# Mutating a nanobody against a ribosomal subunit interface protein

The starting design is a nanobody that sits with its CDR3 loop along a strand of its target, a ribosomal subunit interface protein from the Patescibacteria group, while CDR2 meets a neighboring helix. Every structure and binding effect described here is a computed prediction, not a measurement.

Target: MQIIVKATNLDLTPAISDYIEAKIDPLGRFIKKFETKSEIKTEVEIARTTKHHRHGNIFYAEINLHLPRKILRAEHSDWDIRIAIDKARDKMQQEIKKYKEASTSMETTRKKVRKLRGK

Starting nanobody: QVQLQESGGGLVQPGGSLRLSCAASGLINRINAMGWFRQAPGKEREFVAMIRWESGKTDYADSVKGRFTISRDNGKNTVYLQMDSLKPEDTAVYYCAAFLTLPLRAPRVSLADSWGQGTQVTVSS

Predicted structure:
């Protein structure tokens, strides 16, 4: 899995980039079966939504995971950039699960339809 | 816009050393990583080495690990590639690249935002 980080209105410090690497890299285990011919691209954007606000959910994290059929997207805003990253990652894991279940459900339905036609 | 200028290529014998330089100019405050790629005749351009601008963390292609060292000059926006124990298979045009995003591992060619013109390295008896 290739991870590409973009920062907007926010300094991309080594502490933040290491945190992103540690939190996002484990998602690769859930998508390994889709990396048969090429490495899956994962884009992570982090941002400060306003420079003048000191309170509220001013930090934003977004993950775009490029799967063979679909780009999965997850995002979260929080008062702490690390929490925004954590929650965006948790949402992305849920999106991967939904993607896998949708593929399995469609395959099961098609198998059932083929079986009925054979009769 | 970021402009890159390479230097330091040349002809060297097997087992020899060369040091490549890449000077960055223009909108250099937007650079998050710089690296080196190479292209041998008839082959695709391939990753050699990258350095993260802020942390100085490096990444290398397996074929050059232990022989090549990427570094930067903190004061001059210049990146170096020290190439030791050179082999004939290292013969290629070497390209400097700059990234406005931060690839965390060996980036594909398509991720580079700016390129130098290339410098020839020839390893031959």
């Amino acid at each position: 899995m290739q991870i590409i980080v973009k920062a907007t209105n926010l300094d991309l410090t080594p502490a933040i980039s290491d945190y992103i690497e540690a939190k996002i890299d484990p998602l690769g285990r859930f998508i390994k079966k889709f990396e048969t011919k090429s490495e899956i691209k994962t884009e992570v954007e982090i941002a400060r939504t306003t420079k003048h606000h000191r309170h509220g959910n001013i930090f934003y994290a977004e993950i775009n995971l490029h799967l063979p059929r679909k780009i999965l997207r997850a995002e979260h805003s929080d008062w702490d950039i690390r929490i925004a990253i954590d929650k965006a990652r948790d949402k992305m894991q849920q999106e991967i699960k939904k993607y896998k279940e949708a593929s399995t459900s469609m395959e099961t339905t098609r198998k059932k339809v083929r079986k009925l036609r054979g009769k | 816009q970021v402009q890159l200028q390479e230097s330091g290529g040349g002809l060297v014998q097997p087992g020899g050393s060369l040091r490549l330089s890449c000077a960055a100019s223009g909108l250099i405050n937007r650079i998050n990583a710089m690296g080196w790629f190479r292209q041998a005749p008839g082959k695709e351009r391939e990753f050699v080495a990258m350095i993260r601008w802020e942390s100085g963390k490096t990444d290398y292609a397996d074929s050059v690990k232990g022989r090549f060292t990427i570094s930067r000059d903190n004061g001059k926006n210049t990146v170096y590639l020290q190439m030791d124990s050179l082999k004939p298979e290292d013969t290629a045009v070497y390209y400097c690249a700059a990234f406005l995003t931060l690839p965390l591992r060996a980036p594909r060619v398509s991720l580079a935002d700016s390129w130098g013109q290339g410098t020839q390295v020839t390893v031959s008896s």

Residues are numbered sequentially along each chain, without an antibody numbering scheme. In CDR3, Leu102 and Leu104 pair backbone to backbone with the target's strand, while Thr101 and Leu111 rest against its Ile4. The nanobody's Arg52, Lys57 and Arg105 form salt bridges to the acidic helix, and Glu54 and Ser55 lean on target Pro14. All mutations are in the nanobody.

## Phenylalanine in place of Leu102, tyrosine in place of Leu104

Leu102 hydrogen-bonds to target Val5 and touches Leu12. Leu104 hydrogen-bonds to target Ile3 and nestles against Ile3, Val5 and Glu21. Predicted affinity after these mutations is greatly reduced, and no reliable complex emerges. The aromatic rings may fit poorly where the leucines sit, although either could be responsible.

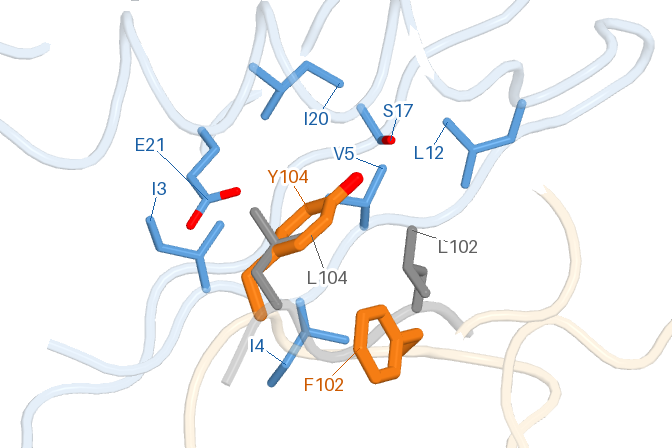
Phe102 and Tyr104 overlaid on the earlier pose near target Ile3, Val5, Leu12 and Glu21, with old side chains gray, new ones orange and target residues blue. Throughout, dashed lines are the polar contacts of just the one model drawn; some don't hold up in repeat predictions, and the text doesn't count them.

## Glutamine in place of Arg52, lysine in place of Arg105

Arg52 bridges to target Asp18 and Glu21, while Arg105 bridges to Asp25 and hydrogen-bonds to the Met1 backbone. The computed verdict is that binding worsens. Gln52 hydrogen-bonds to target Ser17. Lys105 keeps the Asp25 bridge and bonds through its backbone to Gln2. Losing a positive charge beside the acidic helix is the likelier cost.

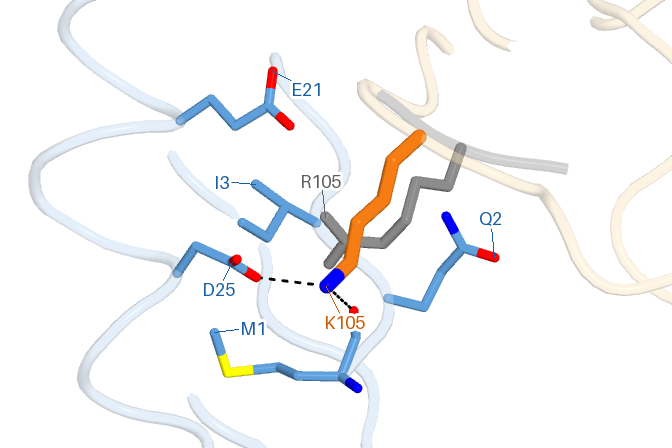
Lysine in place of Arg105, with target Met1, Gln2 and Asp25.

## Arginine in place of Lys57, tyrosine in place of Leu104

Lys57 pairs with target Glu21, and Leu104 lies against the strand. Swapping in these residues is expected to leave a much weaker binder, with no dependable placement. Arginine preserves the charge, so suspicion falls again on the bulky Tyr104.

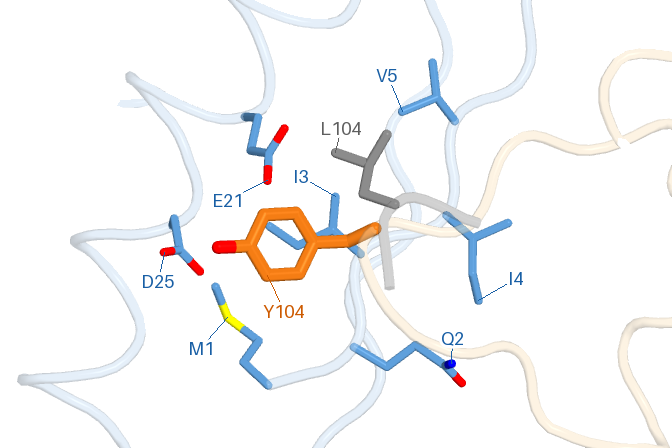
Tyr104 overlaid on the earlier pose, near target Ile3, Val5 and Glu21.

## Proline in place of Val109, tyrosine in place of Leu111

Val109 has no lasting target contact, and Leu111 touches target Ile4. Predicted binding is better than that of the starting design, so this mutant becomes the best design so far. Tyr111 reaches target Lys41 as well as Ile4. Pro109 stays clear of the target but may stiffen CDR3. Either could supply the gain.

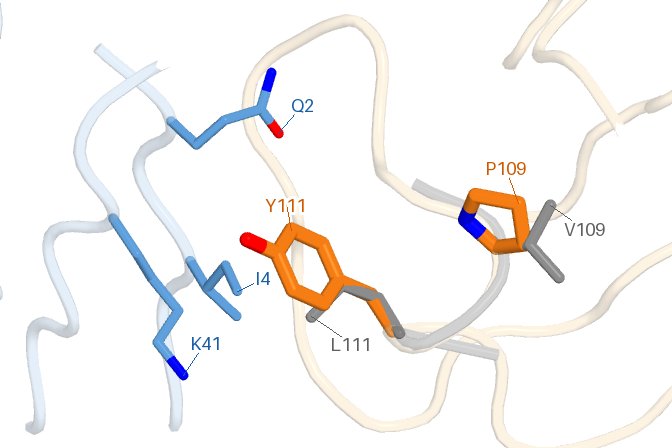
Pro109 and Tyr111, with target Gln2, Ile4 and Lys41.

## Threonine in place of Ser55, proline in place of Leu104, serine in place of Arg105, histidine in place of Tyr111

The old residues touch, respectively, the target's Pro14, its strand around Ile3, its Met1 and Asp25, and its Ile4 and Lys41. This mutant is predicted to be a severely impaired binder, without a settled pose. Proline lacks the amide hydrogen used in strand pairing, and serine cannot form a salt bridge, so several causes are plausible.

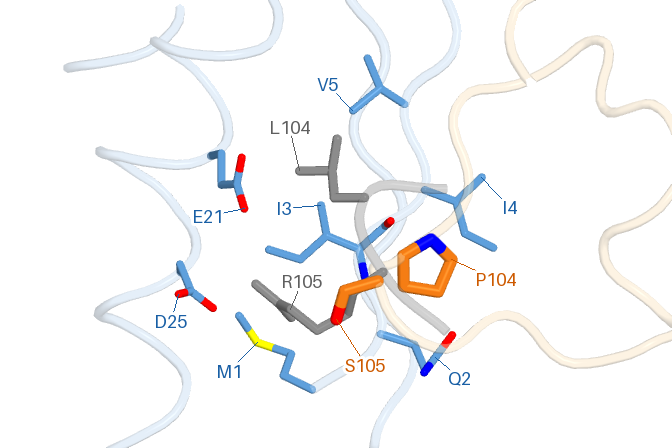
Pro104 and Ser105 overlaid on the earlier pose, near target Met1, Ile3 and Asp25.

## Leucine in place of Tyr111, valine in place of Ala112

Tyr111 covers target Ile4 and Lys41, whereas Ala112 has no regular partner. Predicted affinity is essentially unchanged, and the mutations are not kept. Leu111 touches only Ile4, and Val112 stays free. Leu104 and Arg105 gain backbone bonds to target Gln2, while the bonds from Arg105 to target Met1 and Arg108 to target Glu39 disappear. The Lys41 contact seems dispensable.

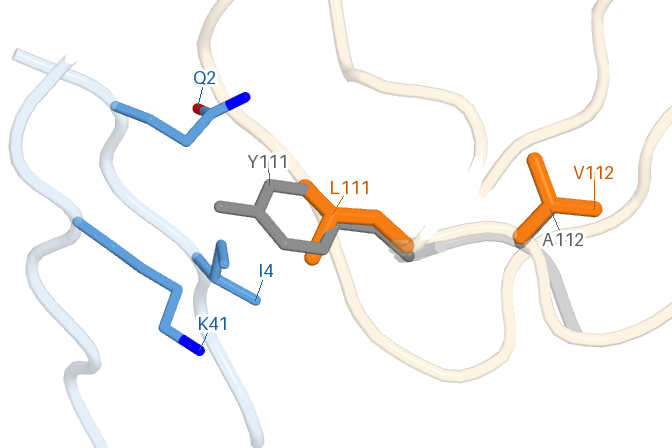
Leu111 and Val112, with target Gln2, Ile4 and Lys41.

## Isoleucine in place of Leu102, histidine in place of Arg108

Leu102 meets target Val5 and Leu12, and Arg108 hydrogen-bonds to the backbone of target Glu39. The modelled verdict is much worse binding, with no trustworthy complex. The preceding mutant loses the Glu39 bond without apparent harm, which points toward Ile102. Branching nearer the backbone may spoil the fit.

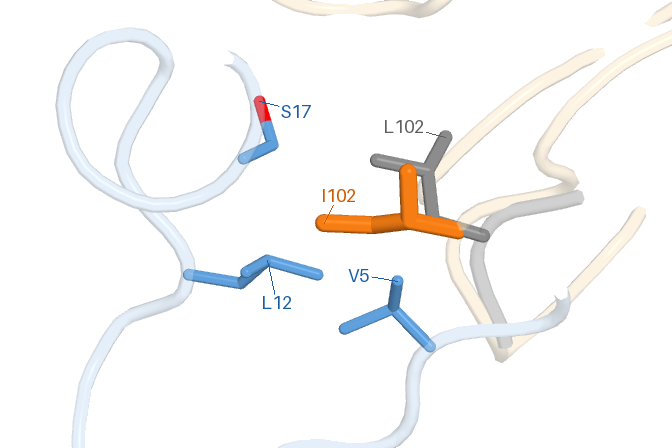
Ile102 overlaid on the earlier pose, near target Val5, Leu12 and Ser17.

## Aspartate in place of Ser55, phenylalanine in place of Arg108

Ser55 leans on target Pro14, and Arg108 bonds to target Glu39. Introducing this pair is expected to weaken the binder. Phe108 lies against target Gln2 and Glu39, and Pro103 settles against target Ile4. Asp55 still touches Pro14 but brings a negative charge close to target Asp18, and that repulsion may outweigh the added packing.

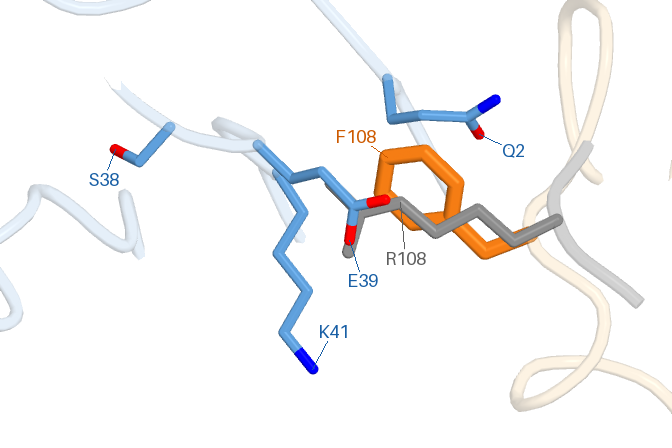
Phenylalanine in place of Arg108, with target Gln2 and Glu39.

## Valine in place of Ser55, proline in place of Leu104

Ser55 contacts target Pro14, and Leu104 pairs with target Ile3. Computed binding is far worse than that of the best design so far, and the nanobody finds no convincing position. Pro104 probably disrupts strand pairing, though Val55 may contribute.

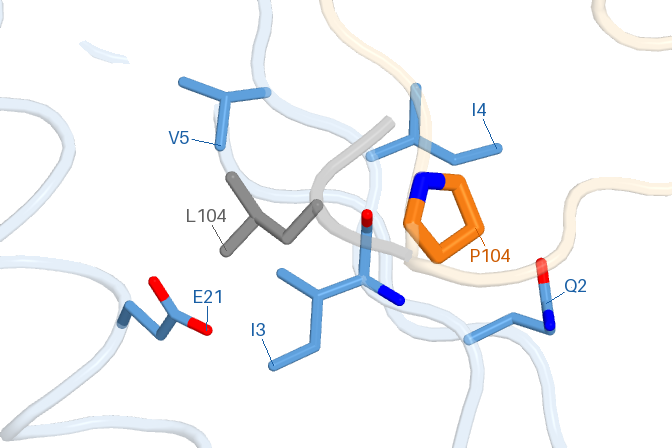
Pro104 overlaid on the earlier pose, near target Ile3, Val5 and Glu21.

## Valine in place of Leu102, leucine in place of Tyr111

Leu102 contacts target Val5 and Leu12, and Tyr111 contacts target Ile4 and Lys41. The prediction is a badly impaired binder whose placement is uncertain. Leu111 is tolerated in other designs, implicating Val102, which is shorter than leucine and branches like isoleucine.

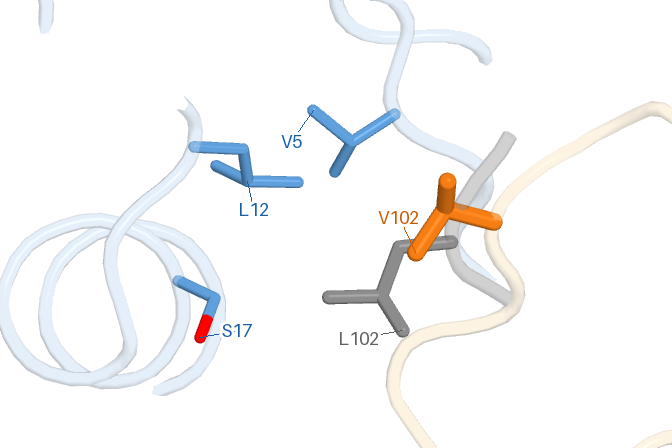
Valine in place of Leu102, with target Val5, Leu12 and Ser17.

## Serine in place of Arg30, arginine in place of Trp53, proline in place of Arg108, leucine in place of Tyr111

Arg30 in CDR1 and Trp53 in CDR2 have no persistent target contacts. Arg108 bonds to target Glu39, and Tyr111 touches target Ile4 and Lys41. Predicted affinity is improved, making this mutant the best design so far.

Ser30 and Arg53 remain free, Pro108 grazes target Gln2, and Leu111 rests on Ile4. Arg105 trades its bond to target Met1 for packing and a backbone bond with Gln2. Arg52 now bridges to target Glu21, Lys57 to Asp18, and Arg105 to Glu21 and Asp25. The contacts do not clearly explain the gain, though another proline may steady CDR3.

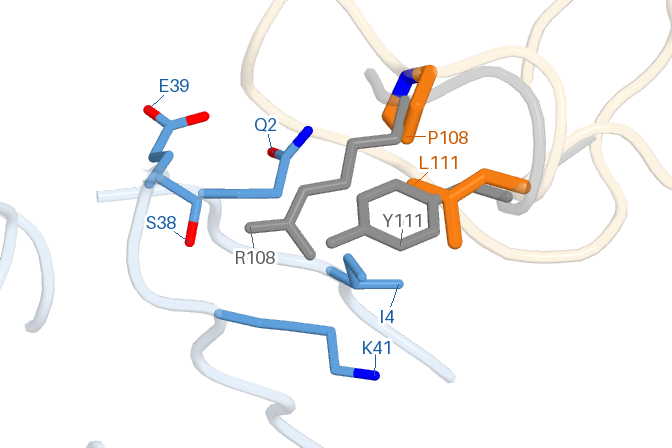
Pro108 and Leu111, with target Gln2, Ile4, Glu39 and Lys41.

## Histidine in place of Arg52, tyrosine in place of Ser55, arginine in place of Lys57, aspartate in place of Leu104

The old CDR2 residues contact target Glu21, Pro14 and Asp18, respectively. Leu104 bonds to target Gln2 and Ile3 and lies against Ile3, Val5 and Glu21. The computed verdict is sharply worsened binding, without a credible pose. Asp104 would put negative charge among hydrophobic groups and beside Glu21, while histidine probably forfeits a salt bridge.

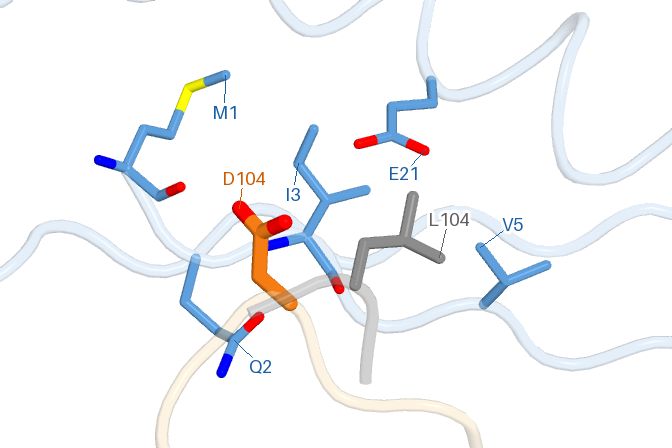
Asp104 overlaid on the earlier pose, near target Ile3, Val5 and Glu21.

## Asparagine in place of Lys57, threonine in place of Pro107

Lys57 bridges to target Asp18, and Pro107 only brushes target Gln2. These swaps are expected to leave a far weaker binder, with no well-defined complex. Lost charge, a looser CDR3 or both could explain it.

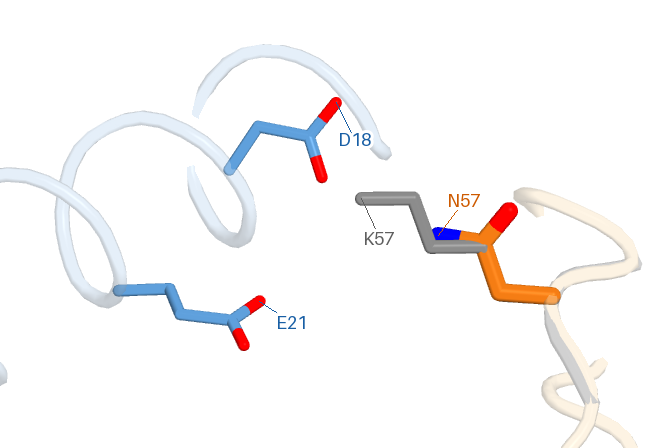
Asn57 overlaid on the earlier pose, near target Asp18 and Glu21.

## Glycine in place of Lys57, isoleucine in place of Leu102, leucine in place of Pro103, phenylalanine in place of Arg105

Lys57 and Arg105 bridge to the target's acidic helix, Leu102 meets its Val5 and Leu12, and Pro103 skims its strand. Modelled binding falls far below that of the best design so far, and no reliable pose remains. Charge pairing and loop shape probably both suffer.

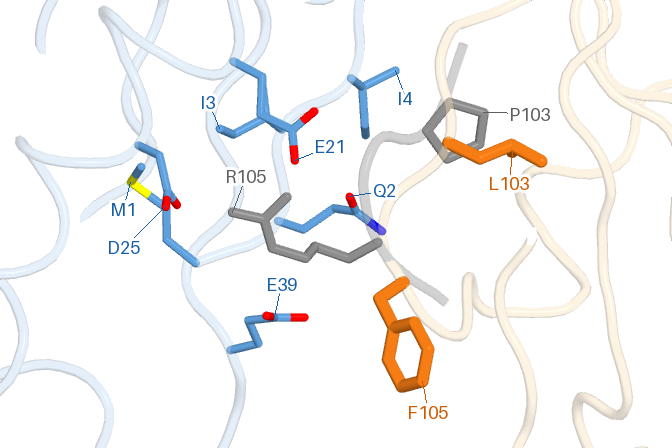
Leu103 and Phe105 overlaid on the earlier pose, near target Gln2, Ile4, Glu21 and Asp25.

## Leucine in place of Thr101, alanine in place of Leu102, glutamate in place of Arg105, phenylalanine in place of Pro108

Thr101 touches target Ile4, Leu102 meets Val5 and Leu12, Arg105 engages Gln2, Glu21 and Asp25, and Pro108 grazes Gln2. The mutant is predicted to be heavily impaired and cannot be placed with confidence. Alanine likely leaves a gap beside target Leu12, and glutamate would face acidic residues.

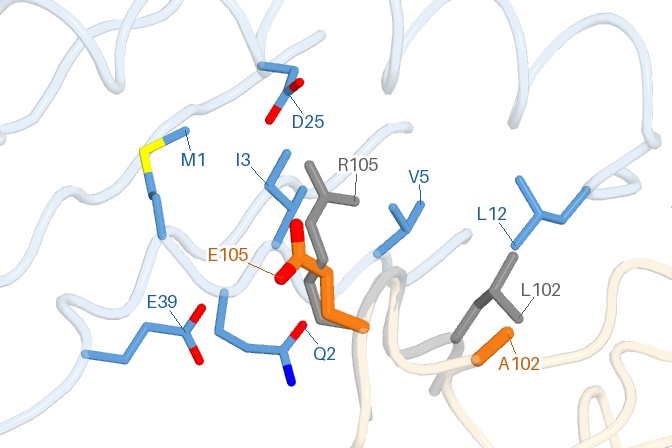
Ala102 and Glu105 overlaid on the earlier pose, near target Val5, Leu12 and Asp25.

## What the target wants

The best design overall carries Ser30, Arg53, Pro108 and Pro109, with leucine restored at position 111. It is predicted to bind far better than the start, although confidence in its interface is moderate.

Final nanobody: QVQLQESGGGLVQPGGSLRLSCAASGLINSINAMGWFRQAPGKEREFVAMIRRESGKTDYADSVKGRFTISRDNGKNTVYLQMDSLKPEDTAVYYCAAFLTLPLRAPPPSLADSWGQGTQVTVSS

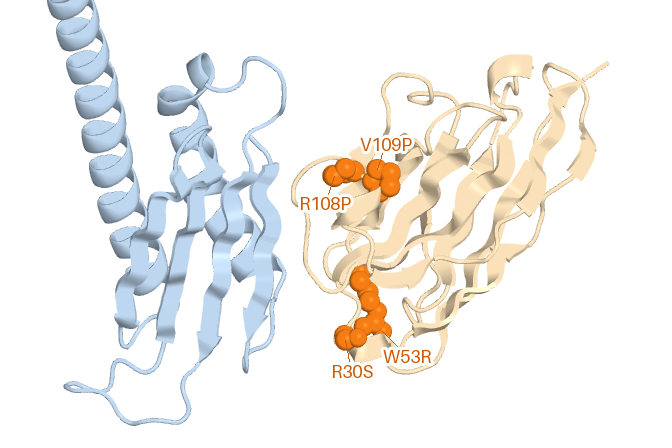
The final complex, with the target pale blue, the nanobody pale orange and side chains that differ from the start as orange spheres.

The predictions favor a CDR3 that pairs with the target's Ile3 and Val5 and keeps leucine at positions 102 and 104. They disfavor every replacement tried there, whether aromatic, beta-branched, small, acidic or proline, though each comes with other mutations. Target Ile4 suits Thr101 together with leucine or tyrosine at 111, and prolines at 108 and 109 may help shape the loop.

Along the helix, the predictions favor Arg52, Lys57 and Arg105 facing target Asp18, Glu21 and Asp25, with Glu54 and the small, neutral Ser55 against Pro14. They argue against removing these positive charges or adding negative ones beside the acidic patch.